Client: The target is an ArsR family DNA-binding transcriptional regulator from Alphaproteobacteria.

Target sequence: MDINAALSAFGALSQKTRLEVFRLLINAGPAGMSAGDIGEVLGVRQNTMSANLSVLLQAGLVRNEREGRTVRYFADLEGTKELLTFLMADCCGGHPELCAQVMEAIACRKI

Starting antibody Fv: VH: QVQLVQSGAEVKKPGASVKVSCKAFGYTFTDHIIHWVRQAPGQGLEWVGWIDPESGDTNYAQKFQGRVTMTRDTSISTAYMELSRLRSDDTAVYYCARMQTPGRALDIWGQGTMVTVSS VL: DIQMTQSPSSVSASVGDRVTIACRASESVKYFLNWYQQRPGKAPQLLIYAAIMLESGVPSRFSGSGSGTDFTLTINSLQPEDFATYYCQQARKLPTTFGGGTKLEIK

A model of the two together, with the target as the first chain:
Amino acid sequence: MDINAALSAFGALSQKTRLEVFRLLINAGPAGMSAGDIGEVLGVRQNTMSANLSVLLQAGLVRNEREGRTVRYFADLEGTKELLTFLMADCCGGHPELCAQVMEAIACRKI
Amino acid sequence: QVQLVQSGAEVKKPGASVKVSCKAFGYTFTDHIIHWVRQAPGQGLEWVGWIDPESGDTNYAQKFQGRVTMTRDTSISTAYMELSRLRSDDTAVYYCARMQTPGRALDIWGQGTMVTVSS
Amino acid sequence: DIQMTQSPSSVSASVGDRVTIACRASESVKYFLNWYQQRPGKAPQLLIYAAIMLESGVPSRFSGSGSGTDFTLTINSLQPEDFATYYCQQARKLPTTFGGGTKLEIK
């Protein structure tokens, strides 16, 4: 991932609703969510939700799949991994113990 | 400075009515539904109902239907809850709370109004 | 009506401990689950909305998780000011309903 792609991803997340959408999709995991369900819980009209999801999609932070007539959205874990890898690429200035602390703090600790 | 300020404590006899006010500051009063929630001494939270200040529409919990009336005056950004035919088990702190759109969560609460019903 | 069951009803813990509080709904509330803190003699305050979102100004040691019927509030590195009662609330269907509360005592 280059710096322009990283800036695009941060730009996509630099809005409250889009950040909330991304957090919901991370939590939903493999099940994902429909645009309708996301809009309902966040109280966002469908045309506005579609626009927000499009911005996240173009930034590589979400992906979608068709299920018949509906579209389900998921966090794009490859896009997320690429962004985090970009941020941490320099081995914390030659101090890999510091990178380990950050990675430990963000690790999912589900059983 | 978003806040909700409620009227002062009330002491009532059984059979009387009480009207609690809730004045909104620091936001557009008509943009948010106002909920009323009560808490008996040492007990949990119990939903009483809500009012939409824009339309005046209300929704009441079944147990209060017929005894509660929620109104508002948009010119002074104030919501009201009136509870009639009071009985001792209506003794509680009554809160007004603003609903935000995400999660339909109650993001701002008034300080509470103690209503005591005793003989 | 959707019943909300909180557990435990009370918990004692030391400063620095990690505490978890569970909330179960009698039917799916999707992500319409909110958490409140109530300090003694004070009004409740919103901590978490939409099951997982930290309210502005709430310390990052608080977190929410879950969806559907099973939800958890977690407090990492417990502080003395966290002595309070905690309530979950479902906001999917009317009447909106609260859990019975969890009283957190700090030792």

Consultant: All structures and binding effects here are computed predictions, not measurements.

Client: Numbering each chain sequentially, what comes of changing VL isoleucine 52 to tyrosine and VL methionine 53 to aspartate?

Consultant: Predicted affinity decreases sharply. Originally, both CDR-L2 residues rest against target Arg23 and Leu24, with VL Ile52 also reaching Asn27 and VL Met53 reaching Glu20. The mutant cannot be placed reliably. Aspartate may be repelled by target Glu20, but either replacement could be responsible.

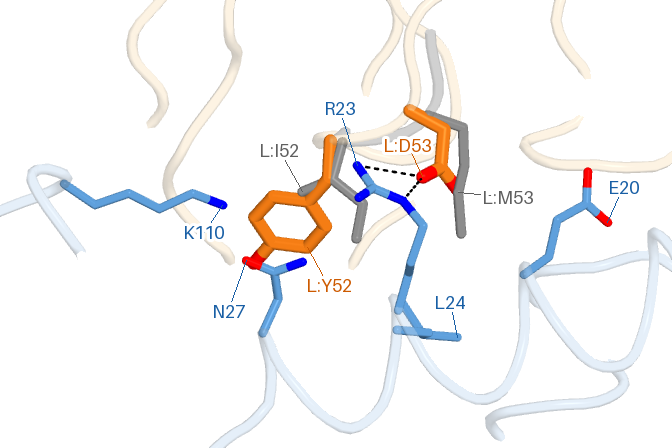
VL isoleucine 52 to tyrosine and methionine 53 to aspartate (old side chains gray, new orange), with target Glu20, Arg23, Leu24 and Asn27 in blue. Each close-up shows one of several predicted models, with close polar atoms joined by dashes; the text counts only contacts that most of the models share.

Client: What about VH threonine 101 to tyrosine with VH glycine 103 to phenylalanine?

Consultant: This mutant badly underperforms in silico. In the baseline's CDR-H3, VH Thr101 touches target Gly43, and VH Gly103 forms a backbone-to-backbone hydrogen bond with target Val41. No dependable complex emerges afterward, perhaps because the rings crowd that close approach.

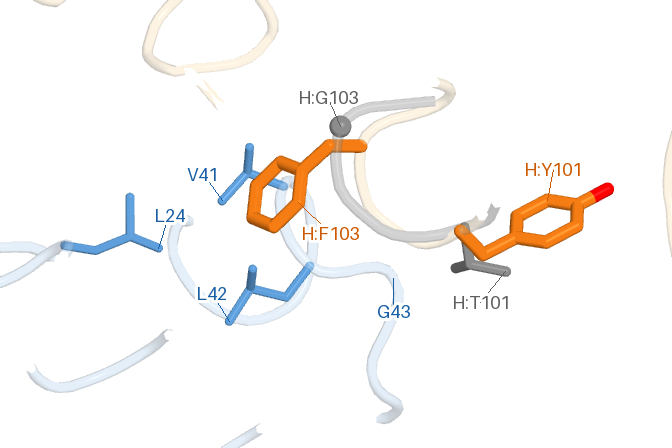
VH threonine 101 to tyrosine and glycine 103 to phenylalanine, overlaid on the baseline pose near target Val41, Leu42 and Gly43.

Client: And VL methionine 53 to threonine alone?

Consultant: It is expected to be a much weaker binder, with no trustworthy docking position. Threonine is short and polar, and probably cannot reproduce methionine's reach across target Glu20, Arg23 and Leu24.

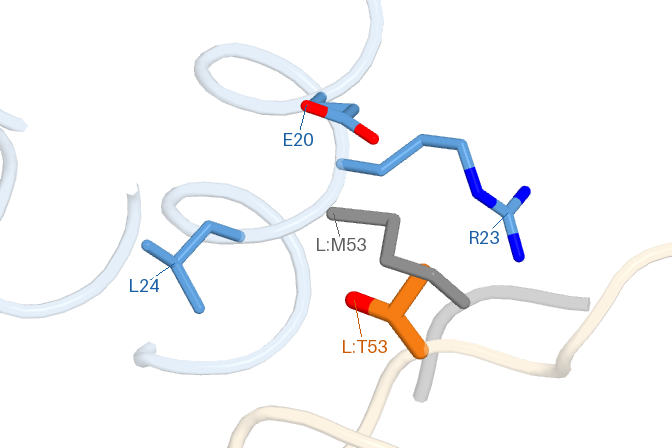
VL methionine 53 to threonine, beside target Glu20, Arg23 and Leu24.

Client: How does VL phenylalanine 32 to leucine fare with VL isoleucine 52 to methionine?

Consultant: Predicted affinity increases, and this becomes the baseline. VL Leu32 keeps target Glu40 but releases Val41. VL Met52 retains target Leu24 and Asn27 while trading Arg23 for Ala28. Target Glu40 switches its salt bridge from VL Lys30 to VL Arg92, and VL Tyr31 gains target Asp37. Flexible methionine may fit the helix better, though neither replacement is tested alone.

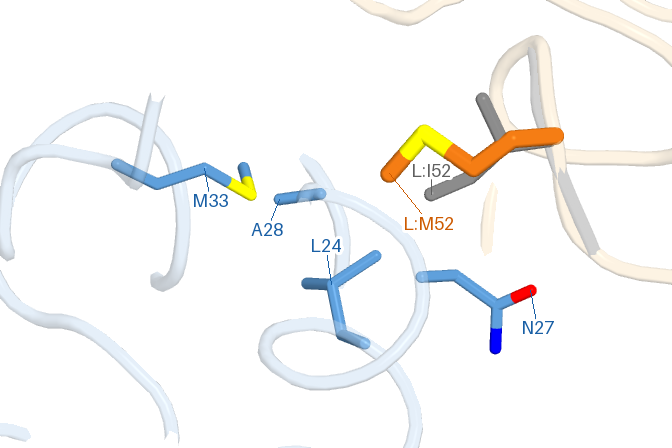
VL isoleucine 52 to methionine near target Leu24, Asn27 and Ala28, with the old binder overlaid on the new pose.

Client: What does VH glycine 103 to glutamine do?

Consultant: Predicted affinity decreases steeply, and the binding mode becomes uncertain. Glycine's tiny size and backbone freedom may be what permit the hydrogen bond to target Val41.

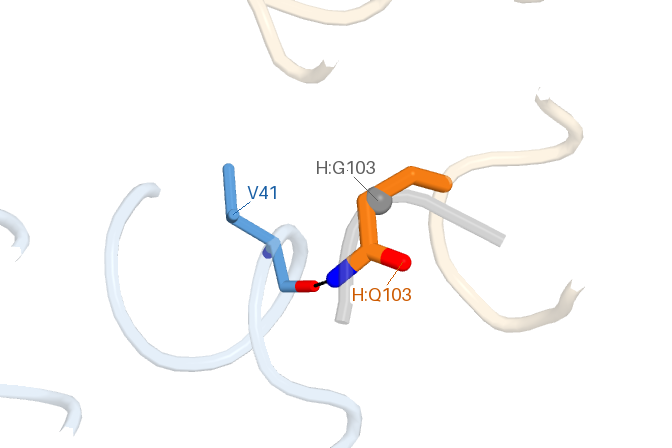
VH glycine 103 to glutamine, beside target Val41.

Client: And VL methionine 53 to isoleucine?

Consultant: It underperforms in silico. Methionine now lies against target Arg23, Leu24 and Asn27, whereas isoleucine meets only Glu20. VL Lys30 and Tyr49 gain polar contacts, but VL Tyr31 and Met52 lose some packing. Like threonine, isoleucine branches near the backbone, suggesting that shape matters here beyond hydrophobicity.

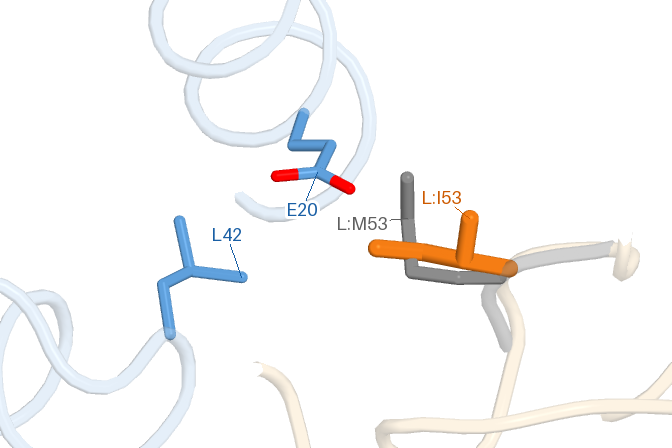
VL methionine 53 to isoleucine near target Glu20 and Leu42, with the old binder overlaid on the new pose.

Client: What about VH arginine 104 to tyrosine plus VL leucine 32 to isoleucine?

Consultant: This is expected to be a weaker binder. VH Arg104 only grazes target Glu40, and tyrosine merely brushes Glu40 and Gly43. VL Ile32 keeps target Glu40 and adds Val41. These contacts do not explain the decline.

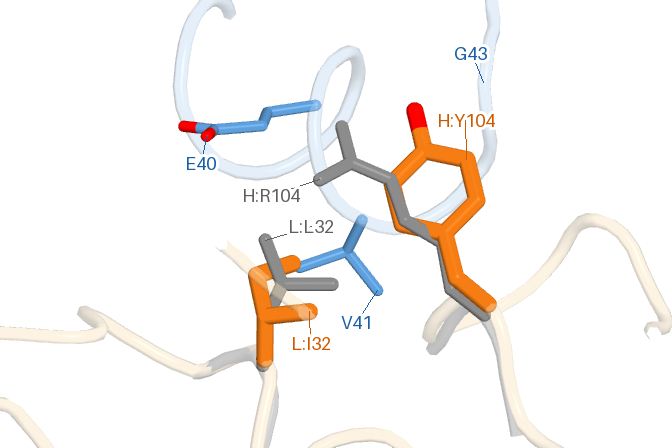
VH arginine 104 to tyrosine and VL leucine 32 to isoleucine, with target Glu40, Val41 and Gly43.

Client: And VL lysine 30 to asparagine with VL alanine 50 to phenylalanine?

Consultant: Predicted affinity decreases greatly, leaving no credible arrangement. Neutral asparagine cannot replace lysine's salt bridge to target Asp37, and phenylalanine may be too bulky where alanine just skims target Val41. Either could contribute.

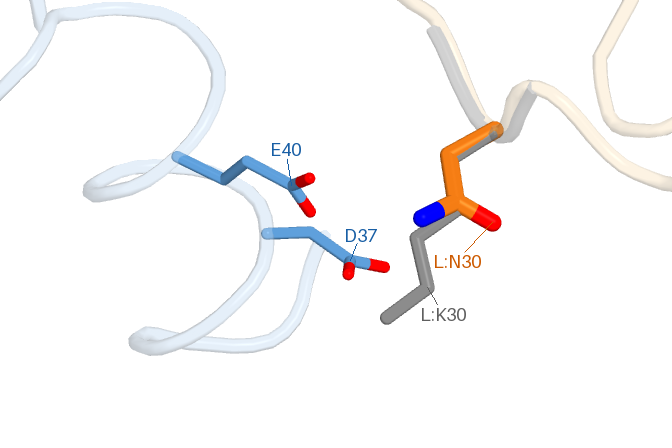
VL lysine 30 to asparagine, overlaid on the baseline pose near target Asp37 and Glu40.

Client: How about VH glycine 103 to arginine and VL tyrosine 49 to arginine?

Consultant: The pair underperforms severely in silico, and its placement is unresolved. VL Tyr49, a framework residue, has no consistent target contact in the baseline. Disturbing the glycine's bond to target Val41 would fit the glutamine result, though both replacements may matter.

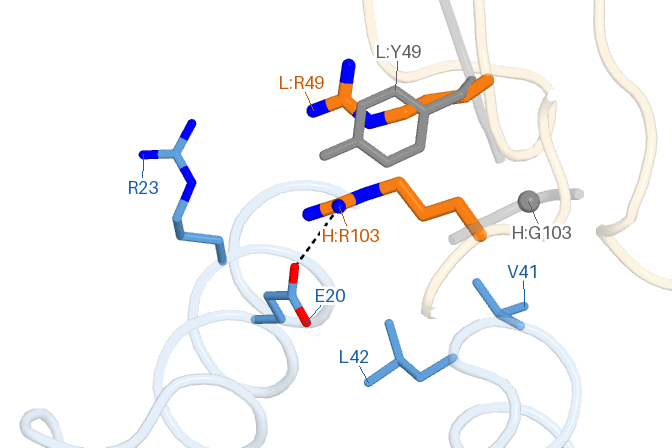
VH glycine 103 and VL tyrosine 49, each changed to arginine, with target Glu20, Arg23, Val41 and Leu42.

Client: What follows from VL tyrosine 31 to proline with VL arginine 92 to glycine?

Consultant: A weaker binder is expected. Proline keeps tyrosine's contacts with target Met33 and Val41 but loses Asp37, while glycine gives up the salt bridge to target Glu40. The antibody shifts: VH Arg104 and VL Lys30 pair with that glutamate instead, and CDR-L2 loses packing. The substitute bridges apparently do not compensate.

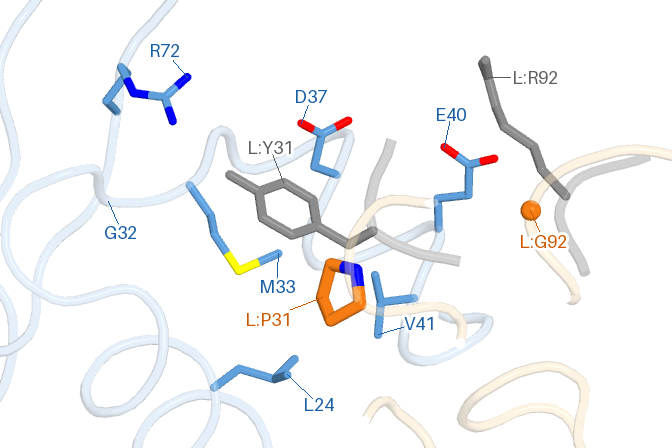
VL tyrosine 31 to proline and arginine 92 to glycine, with target Met33, Asp37, Glu40 and Val41.

Client: And VH glycine 103 to glutamate?

Consultant: Predicted affinity decreases drastically, with no convincing complex. Aromatic, neutral, positive and negative side chains have fared alike here, so the problem beside target Val41 is probably space or backbone geometry rather than charge.

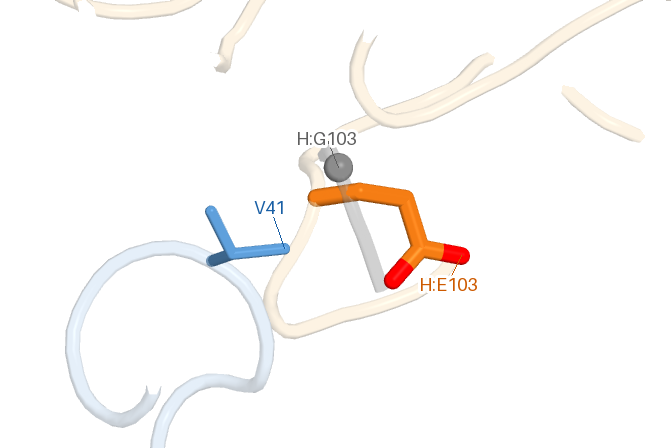
VH glycine 103 to glutamate, overlaid on the baseline pose beside target Val41.

Client: What about VL lysine 30 to serine with VL leucine 32 to histidine?

Consultant: This mutant underperforms in silico. Serine loses the bridge to target Asp37 and hardly reaches Val41, while histidine keeps target Glu40 and adds Val41. As the binder moves, VH Arg104 bridges to target Glu40, VL Tyr31 leaves target Asp37 for Leu24 and Asn27, and CDR-L2 sheds contacts. The losses seem to outweigh the gains.

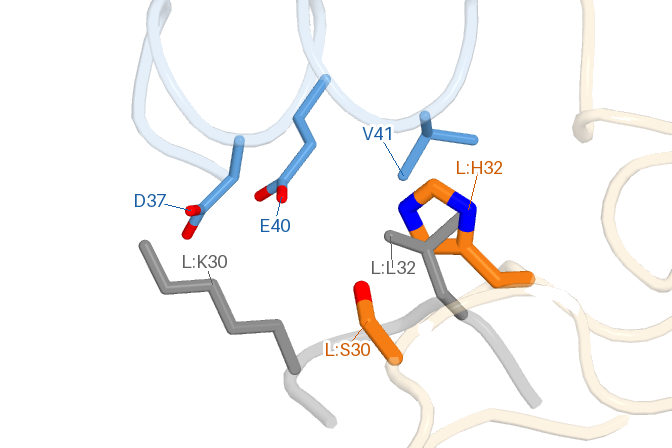
VL lysine 30 to serine and leucine 32 to histidine, with target Asp37, Glu40 and Val41.

Client: And VH proline 102 to phenylalanine with VL methionine 52 to phenylalanine?

Consultant: This mutant outperforms in silico, so both replacements enter the baseline. Where proline only skimmed target Glu20, Val41 and Leu42, VH Phe102 presses against them and Leu24. VL Phe52 keeps target Leu24, Asn27 and Ala28, and VL Lys30 regains its bridge to target Glu40. The rings plausibly cover this largely hydrophobic patch more fully, though their contributions cannot be separated.

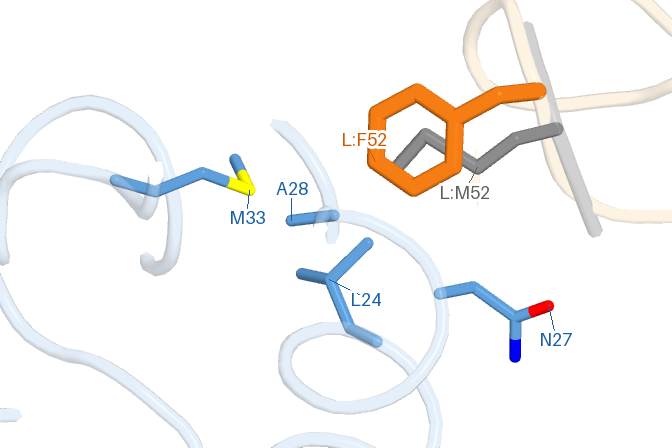
VL methionine 52 to phenylalanine, with target Leu24, Asn27, Ala28 and Met33.

Client: What does VH glutamine 100 to arginine do?

Consultant: It is expected to be a stronger binder and becomes the baseline. Neither residue touches the target consistently, so contacts offer no explanation. An effect on loop shape or longer-range attraction to acidic residues is conceivable.

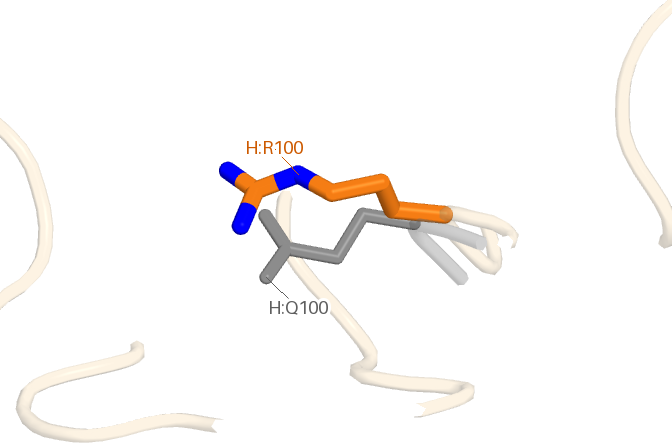
VH glutamine 100 to arginine, with no target residue close enough to show.

Client: How about VL phenylalanine 52 to asparagine with VL leucine 54 to glutamine?

Consultant: Predicted affinity decreases sharply. Asparagine touches and hydrogen-bonds to target Asn27 but abandons Leu24 and Ala28. VL Gln54 grazes target Asn27, where leucine had no lasting contact, and VL Leu32 adds target Val41. The new hydrogen bonds probably cannot repay the lost hydrophobic packing.

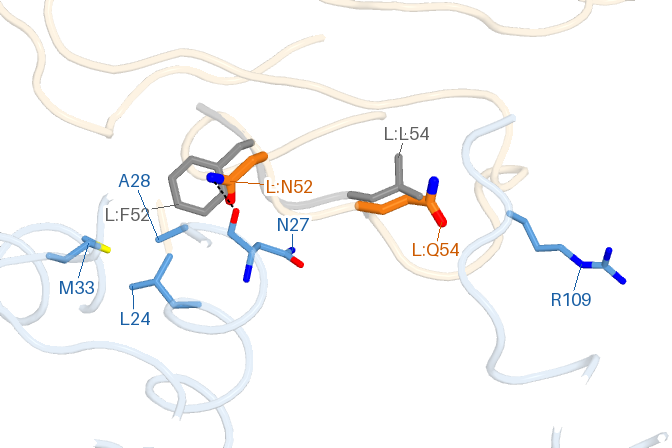
VL phenylalanine 52 to asparagine and leucine 54 to glutamine, with target Leu24, Asn27 and Ala28.

Client: And VH serine 55 to aspartate with VH arginine 100 to glycine?

Consultant: A far weaker binder is expected, with no reliable bound structure. Neither original residue holds a target contact, so the cause is unclear. Added negative charge might disfavor this acidic site, or glycine might loosen CDR-H3.

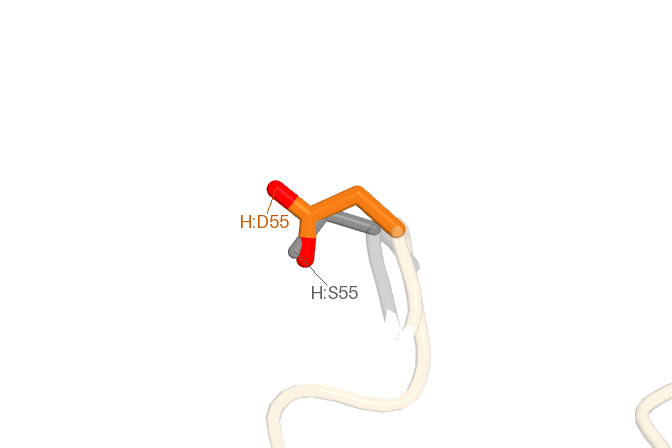
VH serine 55 to aspartate, overlaid on the baseline pose with no target residue nearby.

Client: Which design comes out best overall?

Consultant: The one carrying VH Arg100 and Phe102 with VL Leu32 and Phe52. It is expected to be a much stronger binder than the start, and its interface is confidently modelled.

Final design: VH: QVQLVQSGAEVKKPGASVKVSCKAFGYTFTDHIIHWVRQAPGQGLEWVGWIDPESGDTNYAQKFQGRVTMTRDTSISTAYMELSRLRSDDTAVYYCARMRTFGRALDIWGQGTMVTVSS VL: DIQMTQSPSSVSASVGDRVTIACRASESVKYLLNWYQQRPGKAPQLLIYAAFMLESGVPSRFSGSGSGTDFTLTINSLQPEDFATYYCQQARKLPTTFGGGTKLEIK

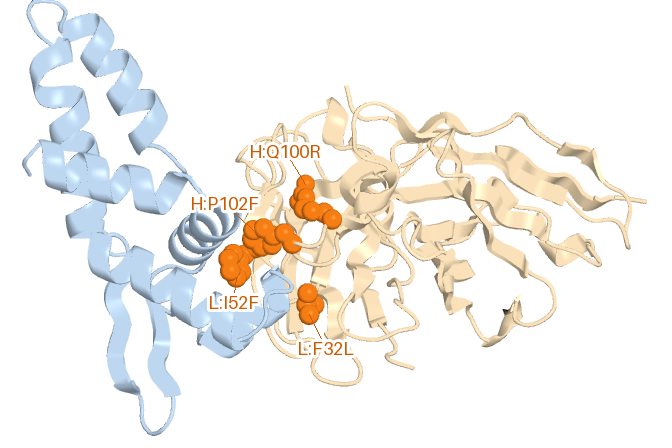
The final complex, with the target pale blue, the binder pale orange and side chains that differ from the start as orange spheres.

Client: What does this target want from a binder?

Consultant: The predictions favor hydrophobic packing bordered by positive charge. That means an aromatic ring at VH 102 against target Leu24, Val41 and Leu42, another at VL 52 over target Leu24, Asn27 and Ala28, and long, unbranched methionine at VL 53. VH Gly103 supplies the backbone bond to target Val41.

VL Lys30 pairs with target Asp37 and Glu40, and VL Arg92 with the latter, while VL Tyr31 and Leu32 pack alongside. Arginine is favored at VH 100 without steady contact. Only the preferences at VH 100, VH 103 and VL 53 rest on single replacements.

The predictions argue against adding a side chain at VH 103, putting short polar residues at VL 52 or 53, branching at VL 53, and removing the positive charges facing target Asp37 and Glu40.